# Shaping a minibinder against a DUF2188 protein

A phenylalanine sits on a strand at one side of the site we are examining, offering a flat ring for a binder to lean on. Nearby runs a helix that mixes hydrophobic, charged and polar side chains. The target is a DUF2188 domain-containing protein from Xanthomonadaceae, and its partner is an 87-residue helical minibinder. All structures and binding outcomes here come from computational prediction rather than measurement.

Target sequence: MAASTLRLIHNAGGWQLLDDGHPVFWFPERDKGLEIARLMADARNLNHGTATTVEAQNDDGIVETVAAFG

Starting binder sequence: SMREKEARLLKILIRIGLLAAEKFPKIRREIEAVYEKYKGTPNRESAKKVASEVLAILQKHSEKLNRDPSAYDLAKAFVAVARLAVV

The binder's helix 1 lies along the target helix, while its helix 4 meets both that helix and the target's phenylalanine, Phe25. Each trial modifies the best design so far, which we call the reference, and is compared with it.

## 1. K5Y, L84Q and V87N

Binder Lys5 rests on target Leu46, Leu84 meets target Arg44, Asn47 and His48, and Val87 grazes the last two. What effect do K5Y, L84Q and V87N have together?

An unfavourable one: predicted binding suffers. Tyr5 adds hydrogen bonds to target Leu46 and Asn47, but Gln84 leaves target Arg44, and Asn87 holds no lasting contact. Lost packing may outweigh the new bonds.

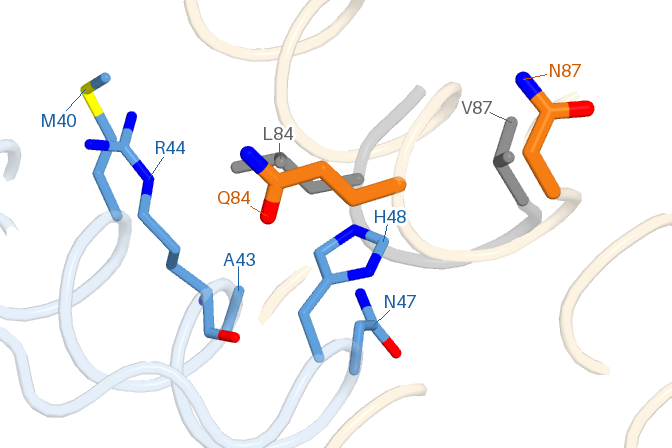
L84Q and V87N beside target Arg44, Asn47 and His48, with old side chains gray, new ones orange and target residues blue. The close-ups each come from a single predicted structure, whose polar contacts are dashed; the text follows the consensus of the predictions, so the two can differ.

## 2. R15V

Binder Arg15, on helix 1, forms a salt bridge with target Glu35 and lies against Leu39. Is it true that R15V leaves binding unaffected?

No, predicted binding drops sharply, and the binder cannot be placed reliably. Valine has neither arginine's charge nor its reach, so it probably gives up the bridge and much of the packing.

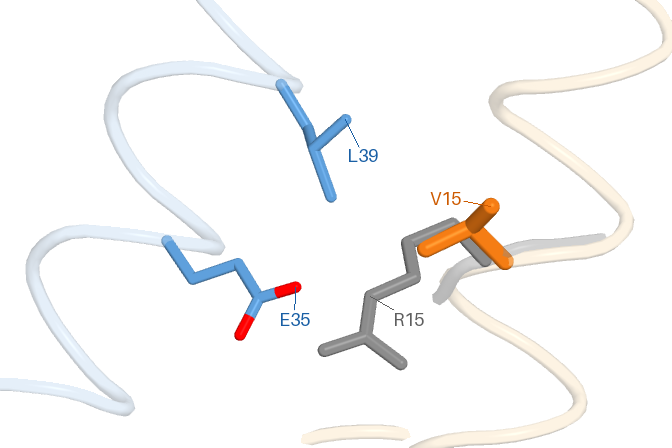
R15V with target Glu35 and Leu39.

## 3. R44Q and A77I

The binder's own Arg44, on helix 3, hydrogen-bonds to target Asn47, and its Ala77, on helix 4, touches target Phe25 and Ile36. Do R44Q and A77I help or hurt?

They hurt the modelled interaction. Gln44 lets go of the target. Ile77 additionally reaches target Phe27 and Met40, but binder Ile16, Ser70 and Leu74 all lose contacts, suggesting that its bulk props the surfaces apart.

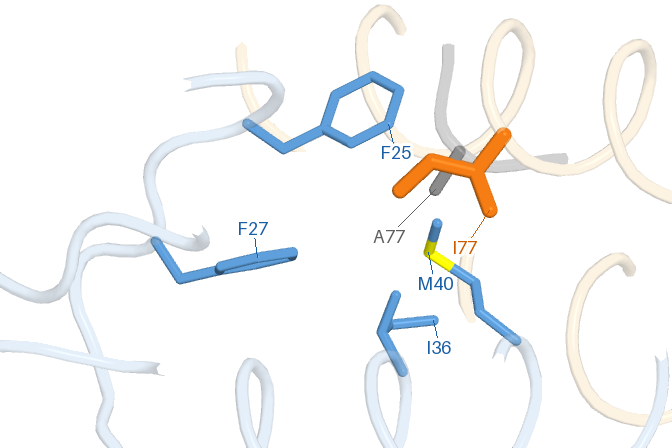
A77I among target Phe25, Phe27, Ile36 and Met40.

## 4. R8Y and R44K

Binder Arg8, on helix 1, pairs with target Asp42 and leans on Leu46, while binder Arg44 bonds to target Asn47. How do R8Y and R44K affect the bound state?

It is predicted to be destabilised. Tyr8 keeps both neighbours but replaces the salt bridge with a hydrogen bond, and Lys44 scarcely reaches target Asn47. Either weakened link could be responsible.

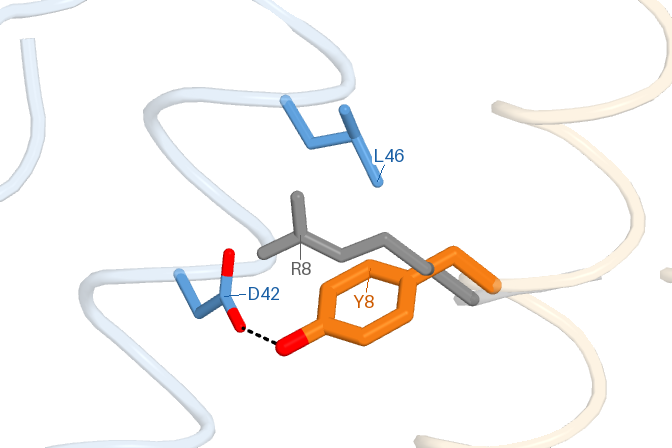
R8Y next to target Asp42 and Leu46.

## 5. K5F and I12V

On helix 1, binder Lys5 touches target Leu46, and binder Ile12 nestles among target Leu39, Asp42 and Ala43. What do K5F and I12V do to binding strength?

Computed strength decreases greatly, leaving no trustworthy arrangement to inspect. Shortening Ile12 may loosen a central contact, although the new ring at position 5 could also be to blame.

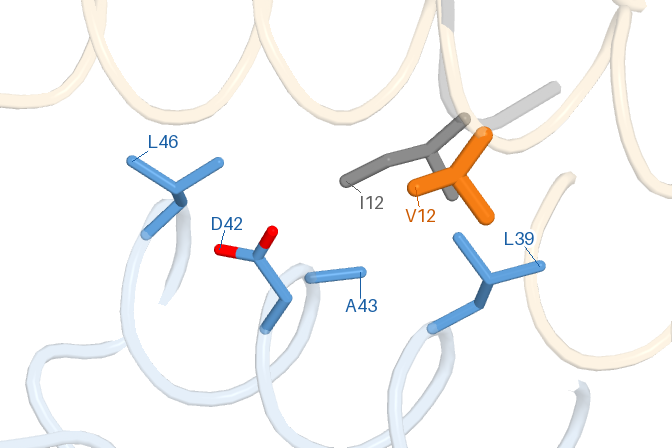
I12V, overlaid on the reference pose, with target Leu39, Asp42 and Ala43.

## 6. K5M, R8P and L9T

Binder Lys5, Arg8 and Leu9 surround target Leu46, with Arg8 also bridging to target Asp42 and Leu9 touching target Ala43. What is the effect of K5M, R8P and L9T?

Very unfavourable: predicted binding suffers badly, and the binder's position becomes uncertain. Proline removes a charge and tends to disrupt helices, while threonine offers less hydrophobic surface than leucine. Both plausibly weaken helix 1's hold.

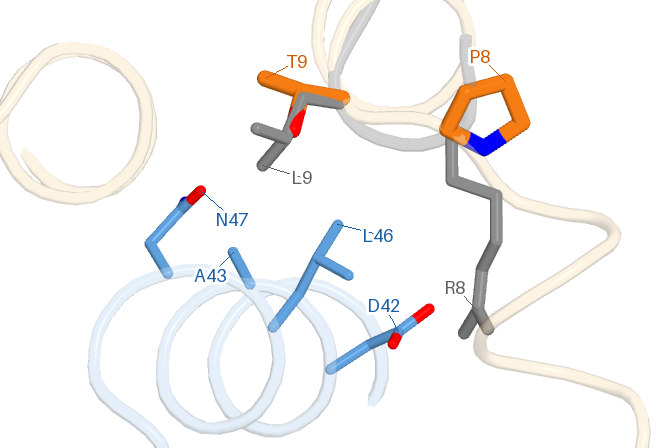
L9T and R8P near target Asp42, Ala43 and Leu46.

## 7. R15I, I16Y and V81I

Binder Arg15 meets target Glu35 and Leu39, Ile16 meets target Ile36 and Leu39, and Val81, on helix 4, meets target Met40. Is binding indifferent to R15I, I16Y and V81I?

No, it is predicted to fall steeply, with no dependable complex. Losing Arg15 may suffice, as in trial 2, so we cannot judge the two enlarged side chains separately.

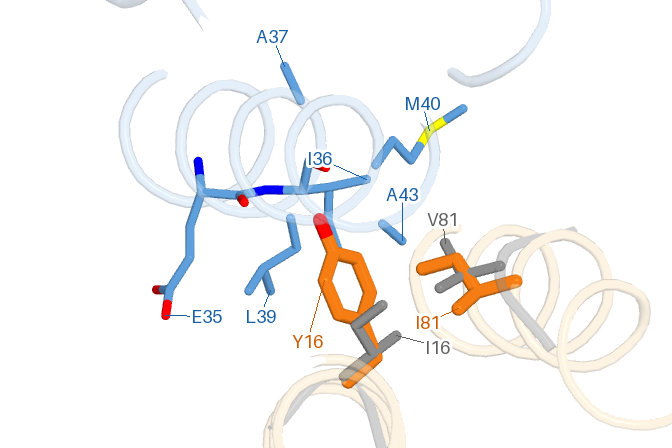
I16Y and V81I, overlaid on the reference pose, with target Ile36, Leu39 and Met40.

## 8. L19Y and K76Y

Binder Leu19, on helix 1, lies against target Lys32 and Glu35, and binder Lys76, on helix 4, against target Phe25. Would L19Y and K76Y help or hurt?

They hurt greatly in the prediction, which settles on no convincing placement. A tyrosine may be too bulky for leucine's space, but there are no reliable contacts to confirm it.

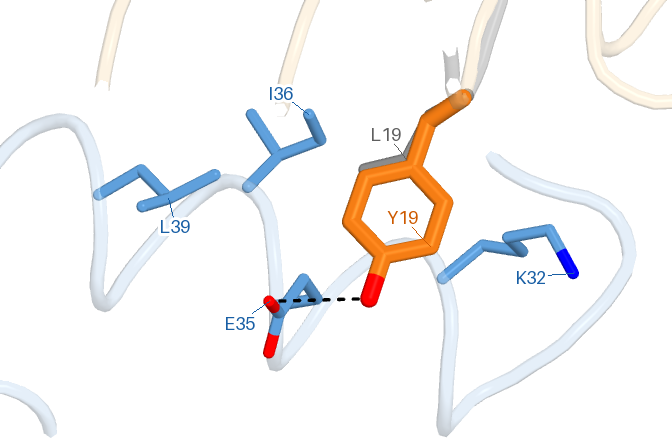
L19Y with target Lys32, Glu35, Ile36 and Leu39.

## 9. L19Y and K76F

Again we start with binder Leu19 on target Lys32 and Glu35, and binder Lys76 on target Phe25. What becomes of the bound state with L19Y and K76F?

The modelled complex is strongly destabilised and its geometry unresolved. Omitting the hydroxyl at position 76 rescues nothing. Tyr19 is a suspect, though both trials also trade Lys76 for a ring.

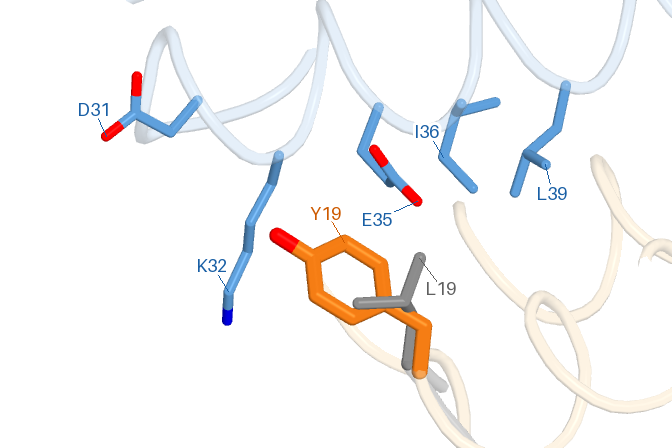
L19Y with target Asp31, Lys32, Glu35 and Ile36.

## 10. E22D

Binder Glu22, in a loop, makes a salt bridge with target Lys32. How does E22D change binding strength?

Predicted strength is about the same. The shorter Asp22 keeps the bridge, binder Asp68 gains one to the same lysine, and binder Leu19 shifts from target Lys32 to Ile36. The loop seems to accommodate either acid, and the reference keeps Glu22.

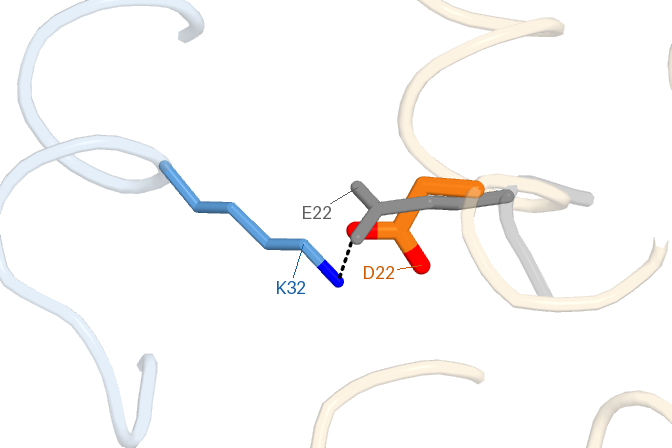
E22D beside target Lys32.

## 11. V87Q

Val87, at the binder's C-terminus, only brushes target Asn47 and His48. How would you describe the effect of V87Q?

Neutral: computed binding is essentially unaltered. Gln87 brushes the same pair just as lightly, so this side chain probably contributes little. The starting design is still the reference.

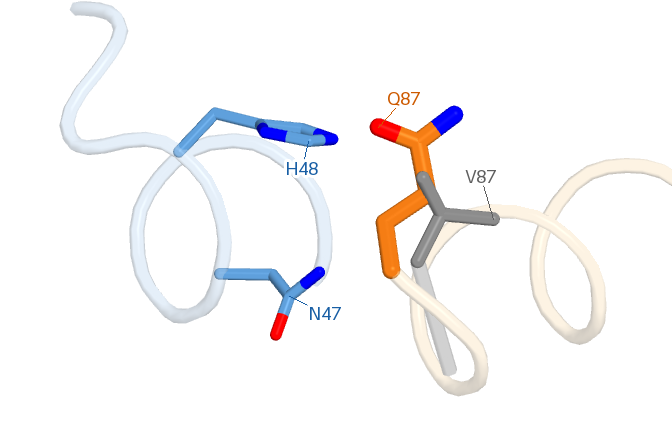
V87Q near target Asn47 and His48.

## 12. L9Y, L13I and Y72K

Binder Leu9 sits on target Ala43 and Leu46, whereas binder Leu13 on helix 1 and Tyr72 on helix 4 have no consistent contact. Do L9Y, L13I and Y72K leave binding as it is?

No, predicted binding rises greatly, and all three swaps enter the reference. Tyr9 lies against target Ala43 and Asn47. Binder Asp73 gains a hydrogen bond to the backbone of target Trp26, and binder Leu84 trades its backbone bond to target Asn47 for packing. Tyrosine's reach may help, but the other swaps could matter by adjusting how the helices sit.

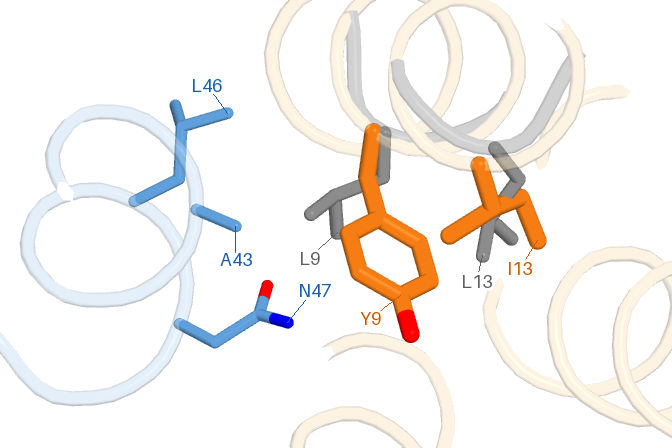
L9Y and L13I with target Ala43, Leu46 and Asn47.

## 13. S70E

Binder Ser70, early in helix 4, touches Pro28 in a target loop. Does S70E help or hurt?

It hurts predicted binding. Yet Glu70 keeps that contact and adds a salt bridge to target Lys32, so the contacts do not explain the loss.

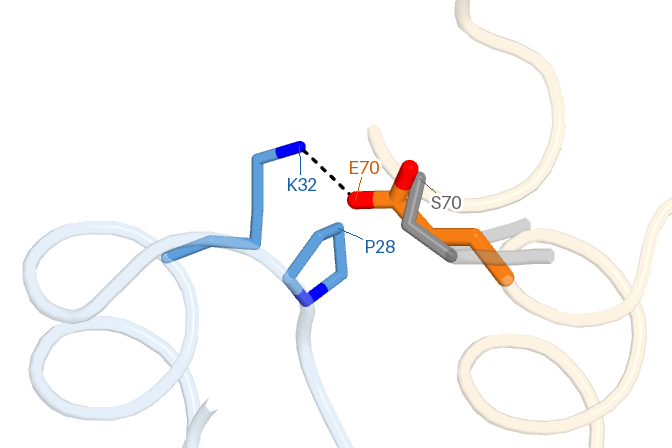
S70E beside target Pro28 and Lys32.

## 14. D73V

Binder Asp73, on helix 4, rests on target Phe25 and hydrogen-bonds to the backbone of Trp26. What does D73V do to the bound state?

It stabilises it in the model, and the swap joins the reference. Val73 gives up the hydrogen bond and contacts both target Phe25 and Phe27. Binder Ala80 now reaches target Phe25 too, while binder Ser70 leaves target Pro28. These rings likely prefer a nonpolar neighbour to a carboxylate, which is costly to strip of water.

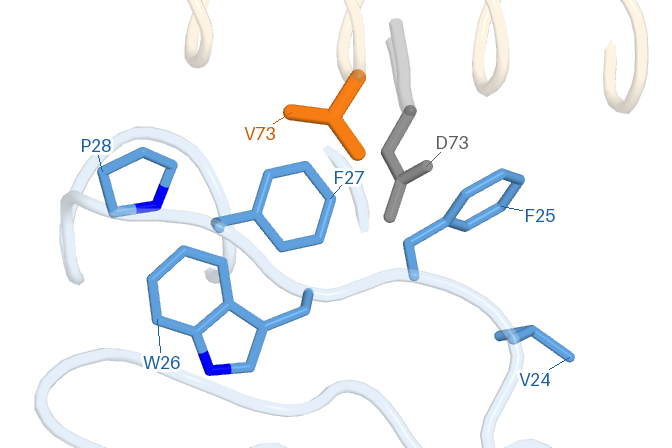
D73V against target Phe25, Trp26 and Phe27.

## 15. K5M, Y9F and L19E

Binder Lys5 touches target Leu46, Tyr9 touches target Ala43 and Asn47, and Leu19 touches target Lys32 and Glu35. Where do K5M, Y9F and L19E take binding strength?

Predicted strength decreases sharply. Met5 and Phe9 keep their positions' contacts. Glu19 bridges to target Lys32 but sits near the like charge of Glu35, and binder Leu74 and Ala77 lose some packing. Repulsion at position 19 is a plausible cause, though it is not isolated.

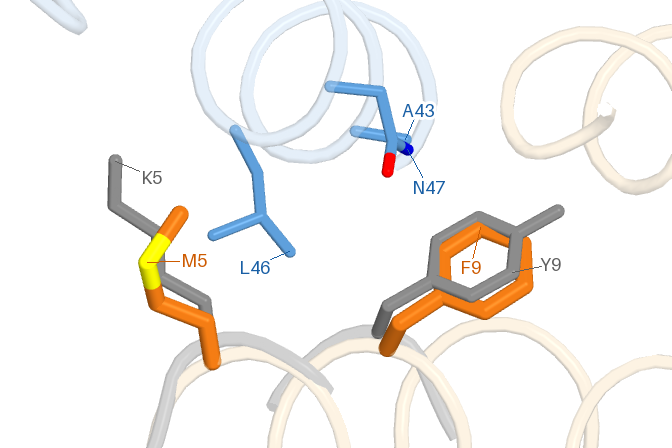
Y9F and K5M with target Ala43, Leu46 and Asn47.

## 16. I16A and L55G

Binder Ile16 presses on target Ile36 and Leu39, while binder Leu55, on helix 3, has no regular contact with the target. What effect do I16A and L55G have?

A favourable one: predicted binding improves, and both are carried forward. Ala16 only skims target Leu39, binder Leu19 gains target Ile36, and binder Tyr9 moves from target Ala43 to Leu46. However, binder Lys76 and Val81 lose contacts, and binder Arg15 nears the like charge of target Arg38. Smaller residues may let the helices resettle, but these mixed changes give no clear explanation.

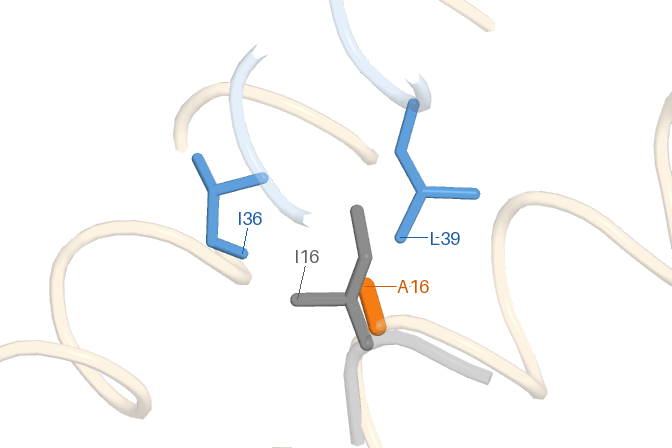
I16A beside target Ile36 and Leu39.

## 17. E22K

Binder Glu22 still pairs with target Lys32. Is it true that reversing its charge with E22K leaves binding unaffected?

Yes, predicted binding is essentially unaffected, and the reference stands. Lys22 lies against target Lys32 despite their shared charge. The salt bridge is apparently worth little, perhaps because water screens it.

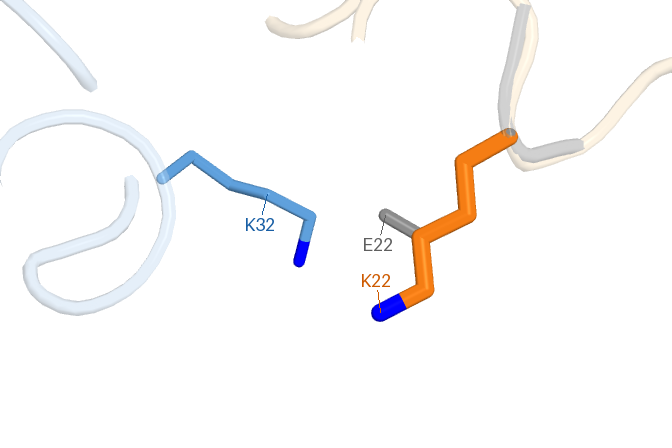
E22K next to target Lys32.

## The resulting design

The best design of the series carries L9Y, L13I, I16A, L55G, Y72K and D73V. It is predicted to bind far better than the start, with a confidently modelled interface.

Its sequence: SMREKEARYLKIIIRAGLLAAEKFPKIRREIEAVYEKYKGTPNRESAKKVASEVGAILQKHSEKLNRDPSAKVLAKAFVAVARLAVV

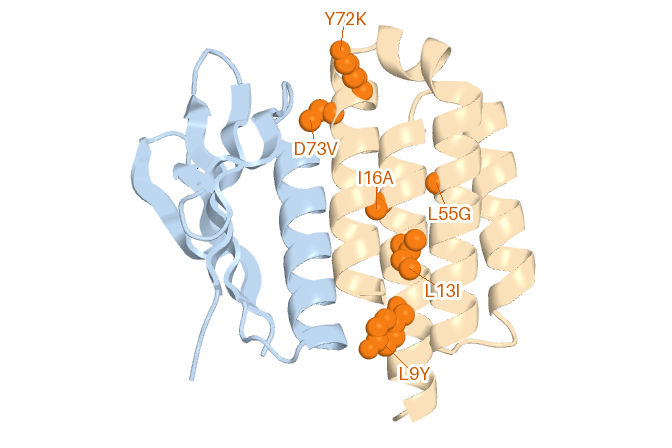
The whole complex, with the target pale blue, the binder pale orange and side chains that differ from the start as orange spheres.

So what does this target want? Along the target helix, the predictions favour long, positive side chains facing the acids: binder Arg15 at target Glu35 most clearly, and probably binder Arg8 at target Asp42. They also favour aliphatic packing from binder Ile12 and Leu19, with tyrosine at position 9 and alanine at 16, although all four preferences rest on combined swaps.

Over target Phe25 and Phe27, the favoured surface is compact and nonpolar. Binder Val73 has the most direct support, alongside Leu74, Ala77 and Ala80. Binder Arg44 and Leu84 hold the region around target Asn47, while binder positions 22 and 87 tolerate the single swaps tried.

The predictions argue against a short hydrophobic residue at binder position 15 and against acids at 70 or 73. More tentatively, they discourage proline in helix 1, tyrosine or glutamate at 19, rings at 76 and extra bulk at 77. An added salt bridge or hydrogen bond is no guarantee of better predicted binding here, so judge each by how its surroundings fit.